Side-chain swaps in a minibinder against a bacterial DUF3800 domain-containing protein

The site on this bacterial DUF3800 domain-containing protein mixes aromatic and aliphatic surface with charged side chains and exposed loop backbone. A binder has to cover the nonpolar parts while compensating the polar groups for any water it displaces.

The target sequence is MNIFILDSDIEQCARYHCDQHVGKMILESTQILCTALNKKGFETPYRSTHVKHPCVLWVEASHDNFCWLIKLAYALSDEFNWRFRRDRNHASIAVLQAVENISFDAFGLTPFVQAIPEQYKVPDDPVAAYRAFYCGEKSRFATWTRREKPDWFLPGNKA

The starting design, a 64-residue minibinder with two helices and a C-terminal tail, is NNLTFWEVFELQSETAERFEALFRKIMAAGEPAPADLRAFEEAPSRYRRLMRRLNAHLGEPDDQ

The predicted pose of the binder on its target:
């Protein structure tokens, strides 16, 4: 369970997700969103899981965080459909549509959590942290179908 | 056991589709059927099992 913030621009963030994550993170984002809403007493299609996870806590902290993850999940779905030439949305998009209009207290976009090993954490720079995590841990499987790999994806080199 | 990452991903997609349809049925019912409520209660178990298999294919821990 994670939120891979690989760029500050949501569309570019989605394009930077490797093939495996562009698909998997549609599922994970939906689960995070529903778990946060369930904890607030809303009815959602998914039952709660990982209720104490930092990403779940981040979403429940501000409606603006919830809205941000909704936007990323849609961007991931569009990117997935483009890379794999899908002519219909992943089924989890119906789950997003069921919950996207639920609102709660908004306190602005709060600092992103870094749910990654300590060695990759970068204080106040979650984008740099998640890019380092990608380079350090994801090179064994990461591929980009119909996309160039990110120019920052330089695995095995910590300079 | 012989399923690829993408085959497990498609099974998870089918599970999501089934549970979303079940949710719509429950929310539309004035009095949901007990069998539908039981199926909805079991959703986390199947979903978590399939997510663990996806993570195992990638060598990723469930919490990262």

All structures and outcomes here are computed predictions, and none comes from an experiment. Each mutant is made from the best design so far, called the baseline, and compared with it.

The first mutant swaps R to D at position 48 in the binder's second helix, where the arginine only grazes target T49. Modelled in complex with the target, it is seemingly a weaker binder. D48 has no lasting contact, and so small a change in contacts does not explain the result.

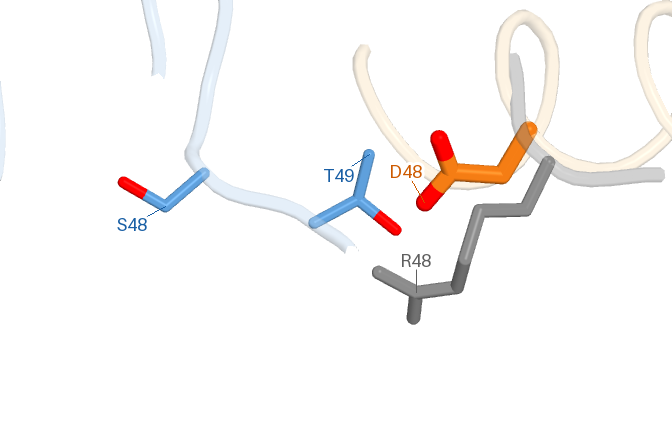
R to D at position 48, with the old side chain in gray, the new one in orange, and target S48 and T49 in blue. Dashes in these pictures mark polar contacts in a single prediction; a bond that most other predictions lack is treated as absent in the text.

The next mutant combines S to H at position 13, in the first helix, with P to Y at position 61, in the tail. S13 packs against and hydrogen-bonds to target H90, while P61 brushes target M1. The predicted interaction is greatly weakened. H13 stays against H90 but bonds to the backbone of target A91 instead. Y61 finds no steady partner, and the tail loses contacts with target M1, H53 and F141. Either swap could be responsible.

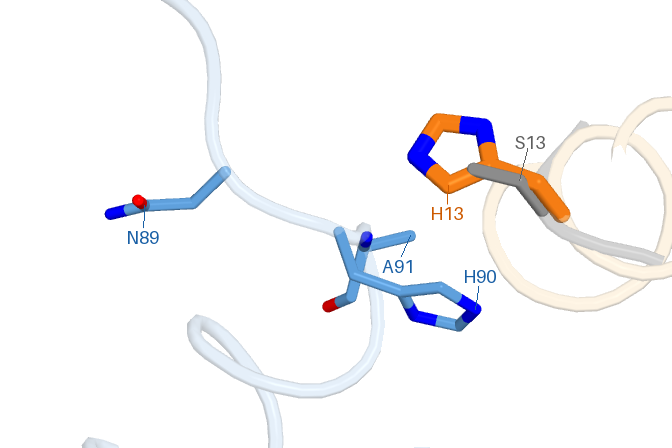
S to H at position 13, beside target N89, H90 and A91.

Swapping E to Q at position 60 alters a tail glutamate that forms salt bridges with target K24 and K138, hydrogen-bonds to H21, and lies against H21 and F141. The swap sharply reduces predicted affinity, and the binder cannot be placed reliably. Glutamine has nearly the same shape but no charge, which suggests that pairing with the lysines is important.

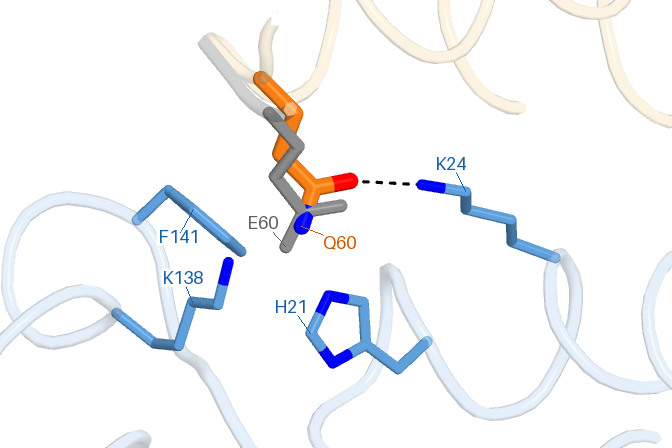
E to Q at position 60, among target H21, K24, K138 and F141.

In the first helix, W to N at position 6 replaces a ring system that rests on target D19, Q20, F80 and F84. In predicted binding this mutant falls far short of the baseline, and no dependable complex emerges. A small polar amide is probably a poor partner for the target's phenylalanines.

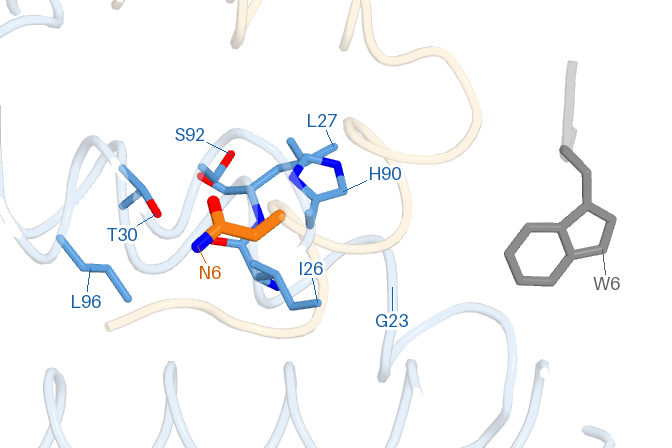
W to N at position 6, overlaid on the baseline pose, with target residues including G23, L27, H90 and S92.

Another mutant pairs F to T at position 9 with F to L at position 23, both in the first helix. F9 contacts target G23, L27, F80 and H90, and F23 covers target E43, T44 and P45. The mutant is computed to engage the target far less strongly than the baseline, with no trustworthy placement. Loss of aromatic surface is a plausible cause, though the share of each swap is unknown.

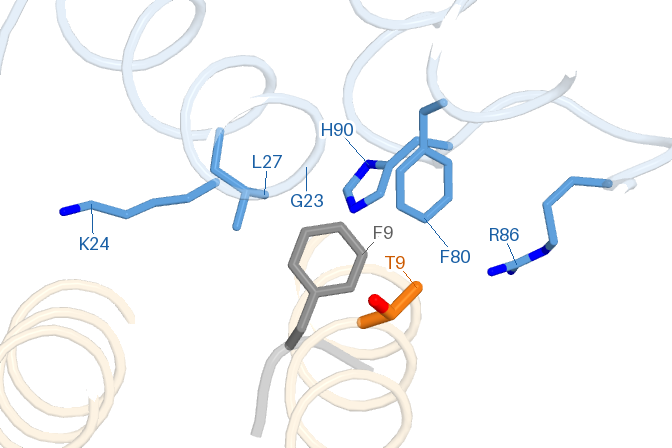
F to T at position 9, overlaid on the baseline pose, near target G23, L27, F80 and H90.

E to A at position 17 comes together with E to D at position 60. In the first helix, E17 forms a salt bridge with target R88 and touches A91, while E60 pairs with target K24 and K138. With these swaps the complex is expected to form much less readily, and its geometry is uncertain. Aspartate keeps the charge but may be too short to reach the lysines, although its effect is not isolated here.

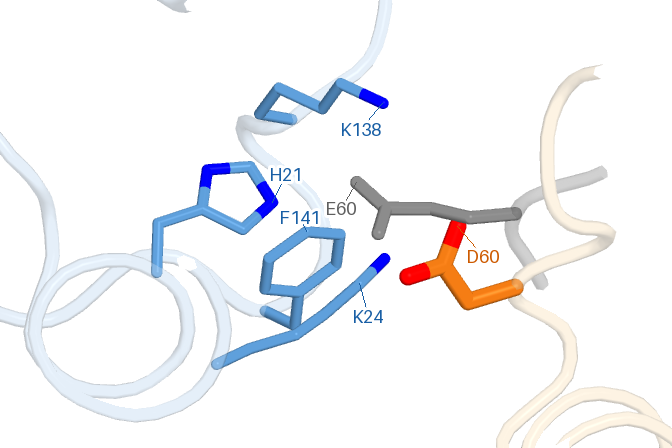
E to D at position 60, overlaid on the baseline pose, with target H21, K24, K138 and F141.

F to Y at position 40 adds a hydroxyl to a second-helix ring that leans on target P45. As modelled, the mutant seems about as good a binder as the baseline and is not carried forward. Y40 hydrogen-bonds to the P45 backbone and binder E20 gains contact with P45, but binder Y47 and E60 lose their packing against target Q31 and F141, respectively. The gains and losses may cancel.

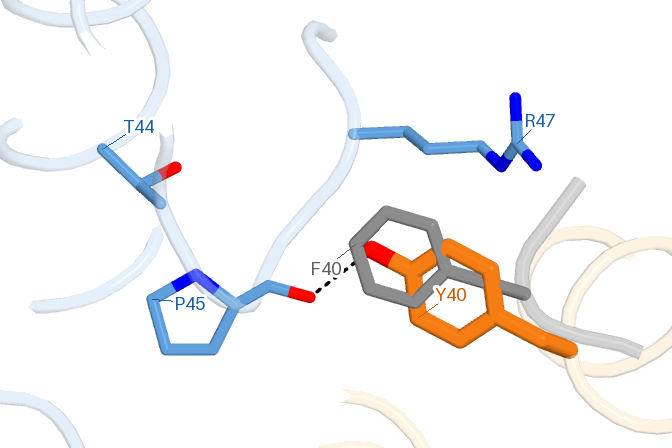
F to Y at position 40, beside target T44, P45 and R47.

The next mutant joins E to Q at position 10 with E to V at position 60. E10, in the first helix, forms a salt bridge with target R86, as E60 does with the lysines. The computed interaction is much weakened, and no well-defined binding mode remains. Both swaps remove a charge, and the earlier glutamine mutant suggests that the loss at position 60 could suffice.

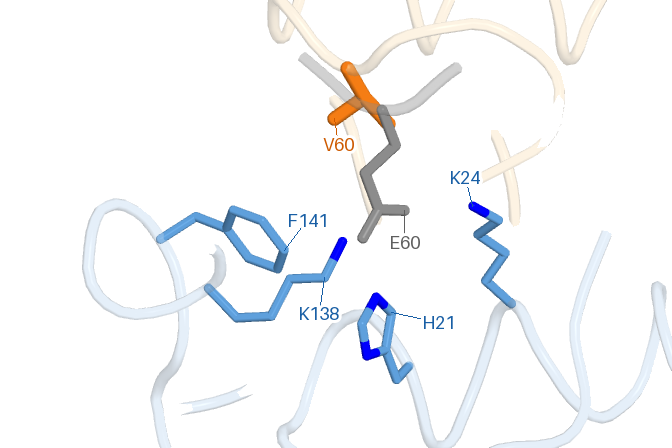
E to V at position 60, overlaid on the baseline pose, with target H21, K24, K138 and F141.

W to D at position 6 puts a carboxylate where the indole meets target D19, Q20, F80 and F84. Predicted affinity drops steeply, and the new contacts cannot be assigned. Aspartate likely gives up the nonpolar packing and may also be repelled by D19.

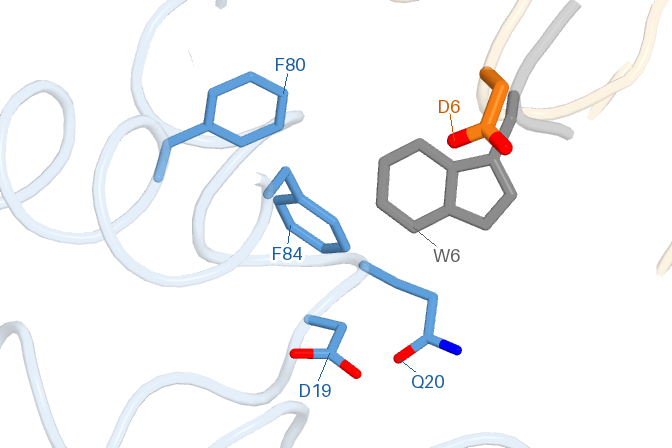
W to D at position 6, overlaid on the baseline pose, with target D19, Q20, F80 and F84.

W to K at position 6 offers the same patch a long, positively charged side chain. Its modelled binding underperforms the baseline by a wide margin, again without a reliable structure. Since neutral, negative and positive polar residues all fare badly, the missing hydrophobic ring is a likelier cause than any particular charge.

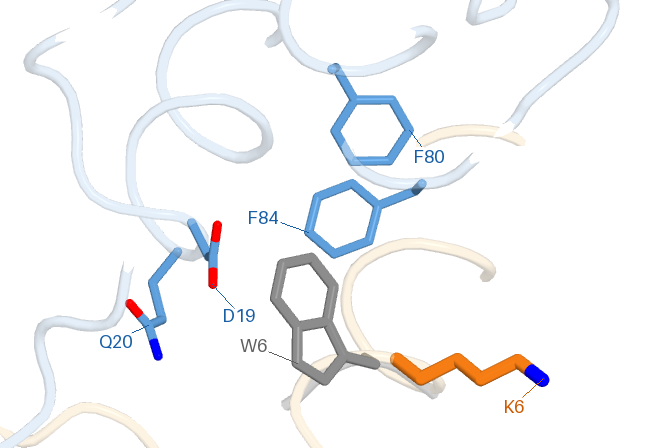
W to K at position 6, overlaid on the baseline pose, with target D19, Q20, F80 and F84.

E to I at position 60 substitutes a branched hydrocarbon for the glutamate held by target H21, K24, K138 and F141. This mutant is predicted to engage the target much less strongly than the baseline, and its placement is unresolved. Whatever packing isoleucine might offer F141 apparently cannot replace the salt bridges and hydrogen bond.

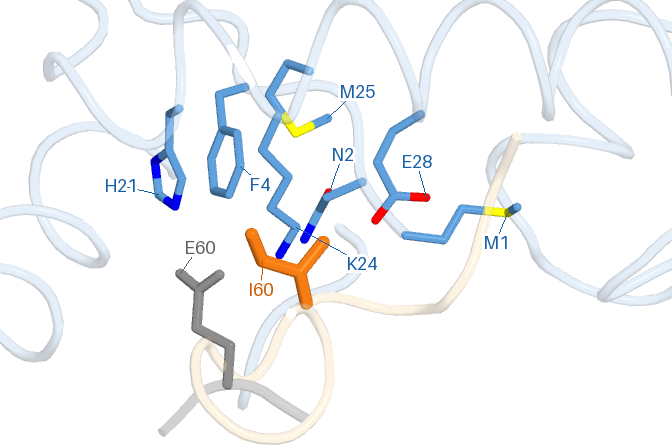
E to I at position 60, overlaid on the baseline pose, with target residues including M1, F4, H21 and K24.

E to V at position 17 is next combined with E to R at position 60, replacing the partners of target R88 and of target K24 and K138. The complex is expected to form far less readily, and no credible arrangement is found. Arginine plausibly repels the lysines, while the contribution of valine cannot be separated.

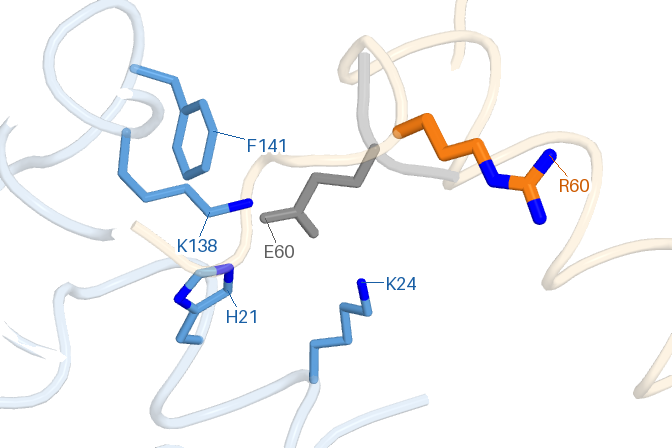
E to R at position 60, overlaid on the baseline pose, with target H21, K24, K138 and F141.

A further mutant carries E to A at position 17 and P to N at position 44. E17 contacts target R88 and A91, and P44, in the second helix, sits against target R47. In the modelled complex this is seemingly a stronger binder, and it becomes the baseline. N44 keeps the packing and adds a hydrogen bond to the R47 backbone. A17 loses the salt bridge and only skims A91, which binder A16 now contacts. Contacts with target V95, Q31 and N2 lapse. The new bond, or the removal of proline from a helix, may explain the gain, but neither swap is tested alone.

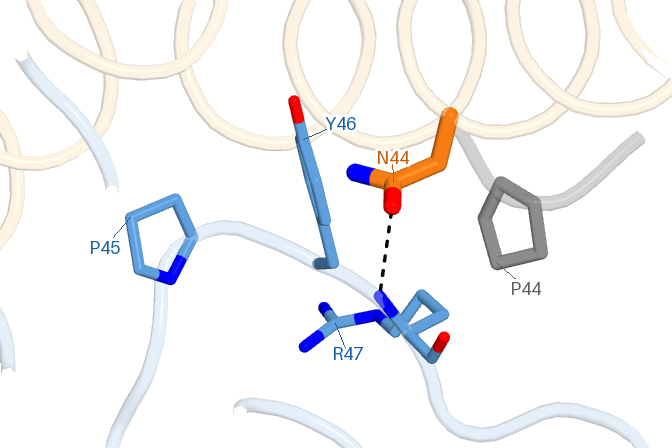
P to N at position 44, beside target P45, Y46 and R47.

On this baseline, F to I at position 19 changes a first-helix residue that lies against target Y46. The predicted interaction is greatly strengthened, and the swap is kept. I19 touches both P45 and Y46. Binder N44 also reaches Y46, binder E20 regains target V95, and the backbone of binder F9 bonds to target H90, while binder Y47 loses its bond to the target L27 backbone. The smaller, branched side chain may let the helices settle more closely on the target.

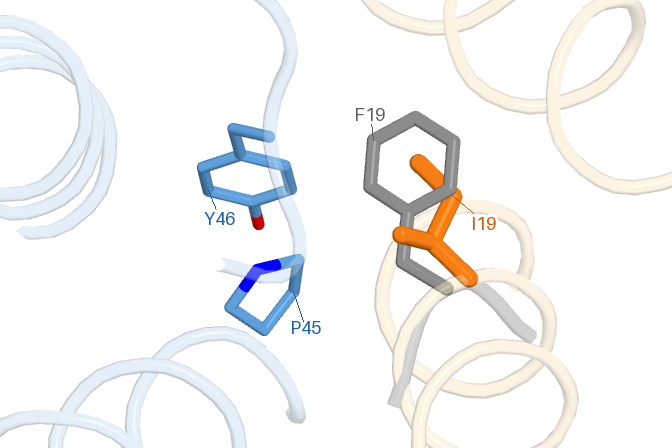
F to I at position 19, beside target P45 and Y46.

E to L at position 20 replaces the neighbouring glutamate, which rests on target A94 and V95. The swap enhances predicted affinity and joins the baseline. L20 touches the same residues, so the gain probably comes from better-matched chemistry, as leucine covers this nonpolar patch without the cost of partly burying a charge.

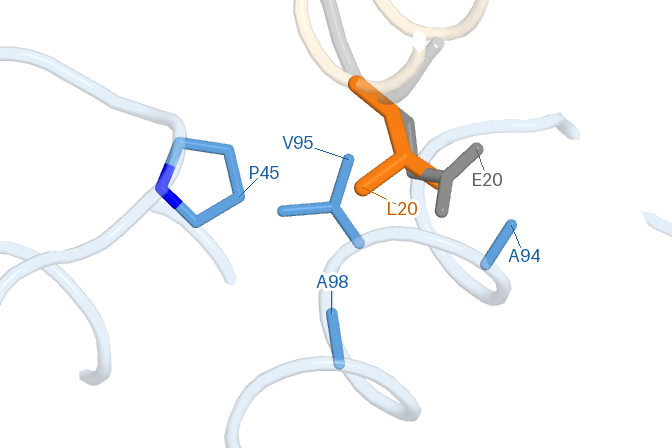
E to L at position 20, with target P45, A94, V95 and A98.

W to F at position 6 exchanges the indole on target D19, Q20, F80 and F84 for a smaller aromatic ring. Computed binding roughly parallels that of the baseline, which retains tryptophan. F6 holds F80 and F84 but no longer reaches D19 or Q20. Together with the polar swaps, this suggests that packing against the phenylalanines is what matters here.

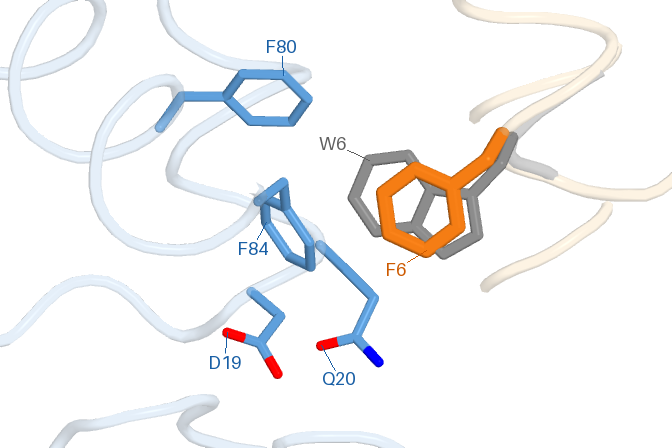
W to F at position 6, with target D19, Q20, F80 and F84.

The best design overall carries A17, I19, L20 and N44. It has a confidently modelled interface and ranks far above the start in predicted binding.

Its sequence is NNLTFWEVFELQSETAARILALFRKIMAAGEPAPADLRAFEEANSRYRRLMRRLNAHLGEPDDQ

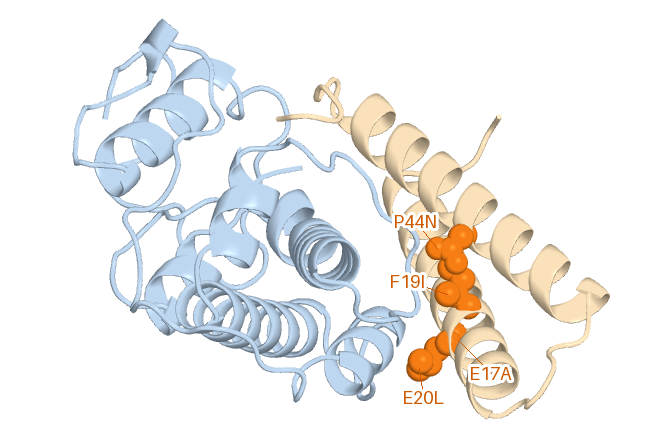
The whole final complex, with the target in pale blue, the binder in pale orange, and side chains that differ from the start as orange spheres.

The predictions favor a binder anchored by an aromatic ring, W or F, at position 6 against target F80 and F84, and by glutamate at position 60 against target K24 and K138. They also favor aliphatic side chains in the first helix, with isoleucine at position 19 on target P45 and Y46 and leucine at position 20 on target A94 and V95. Asparagine at position 44, bonding to the target's loop backbone, is favored in combination with alanine at position 17, and position 40 accepts F or Y. Binder R48 is best retained, as are F9, F23, S13 and P61, although these four are changed only in pairs. The predictions most clearly disfavor polar or charged replacements for the ring at position 6 and any loss of negative charge at position 60.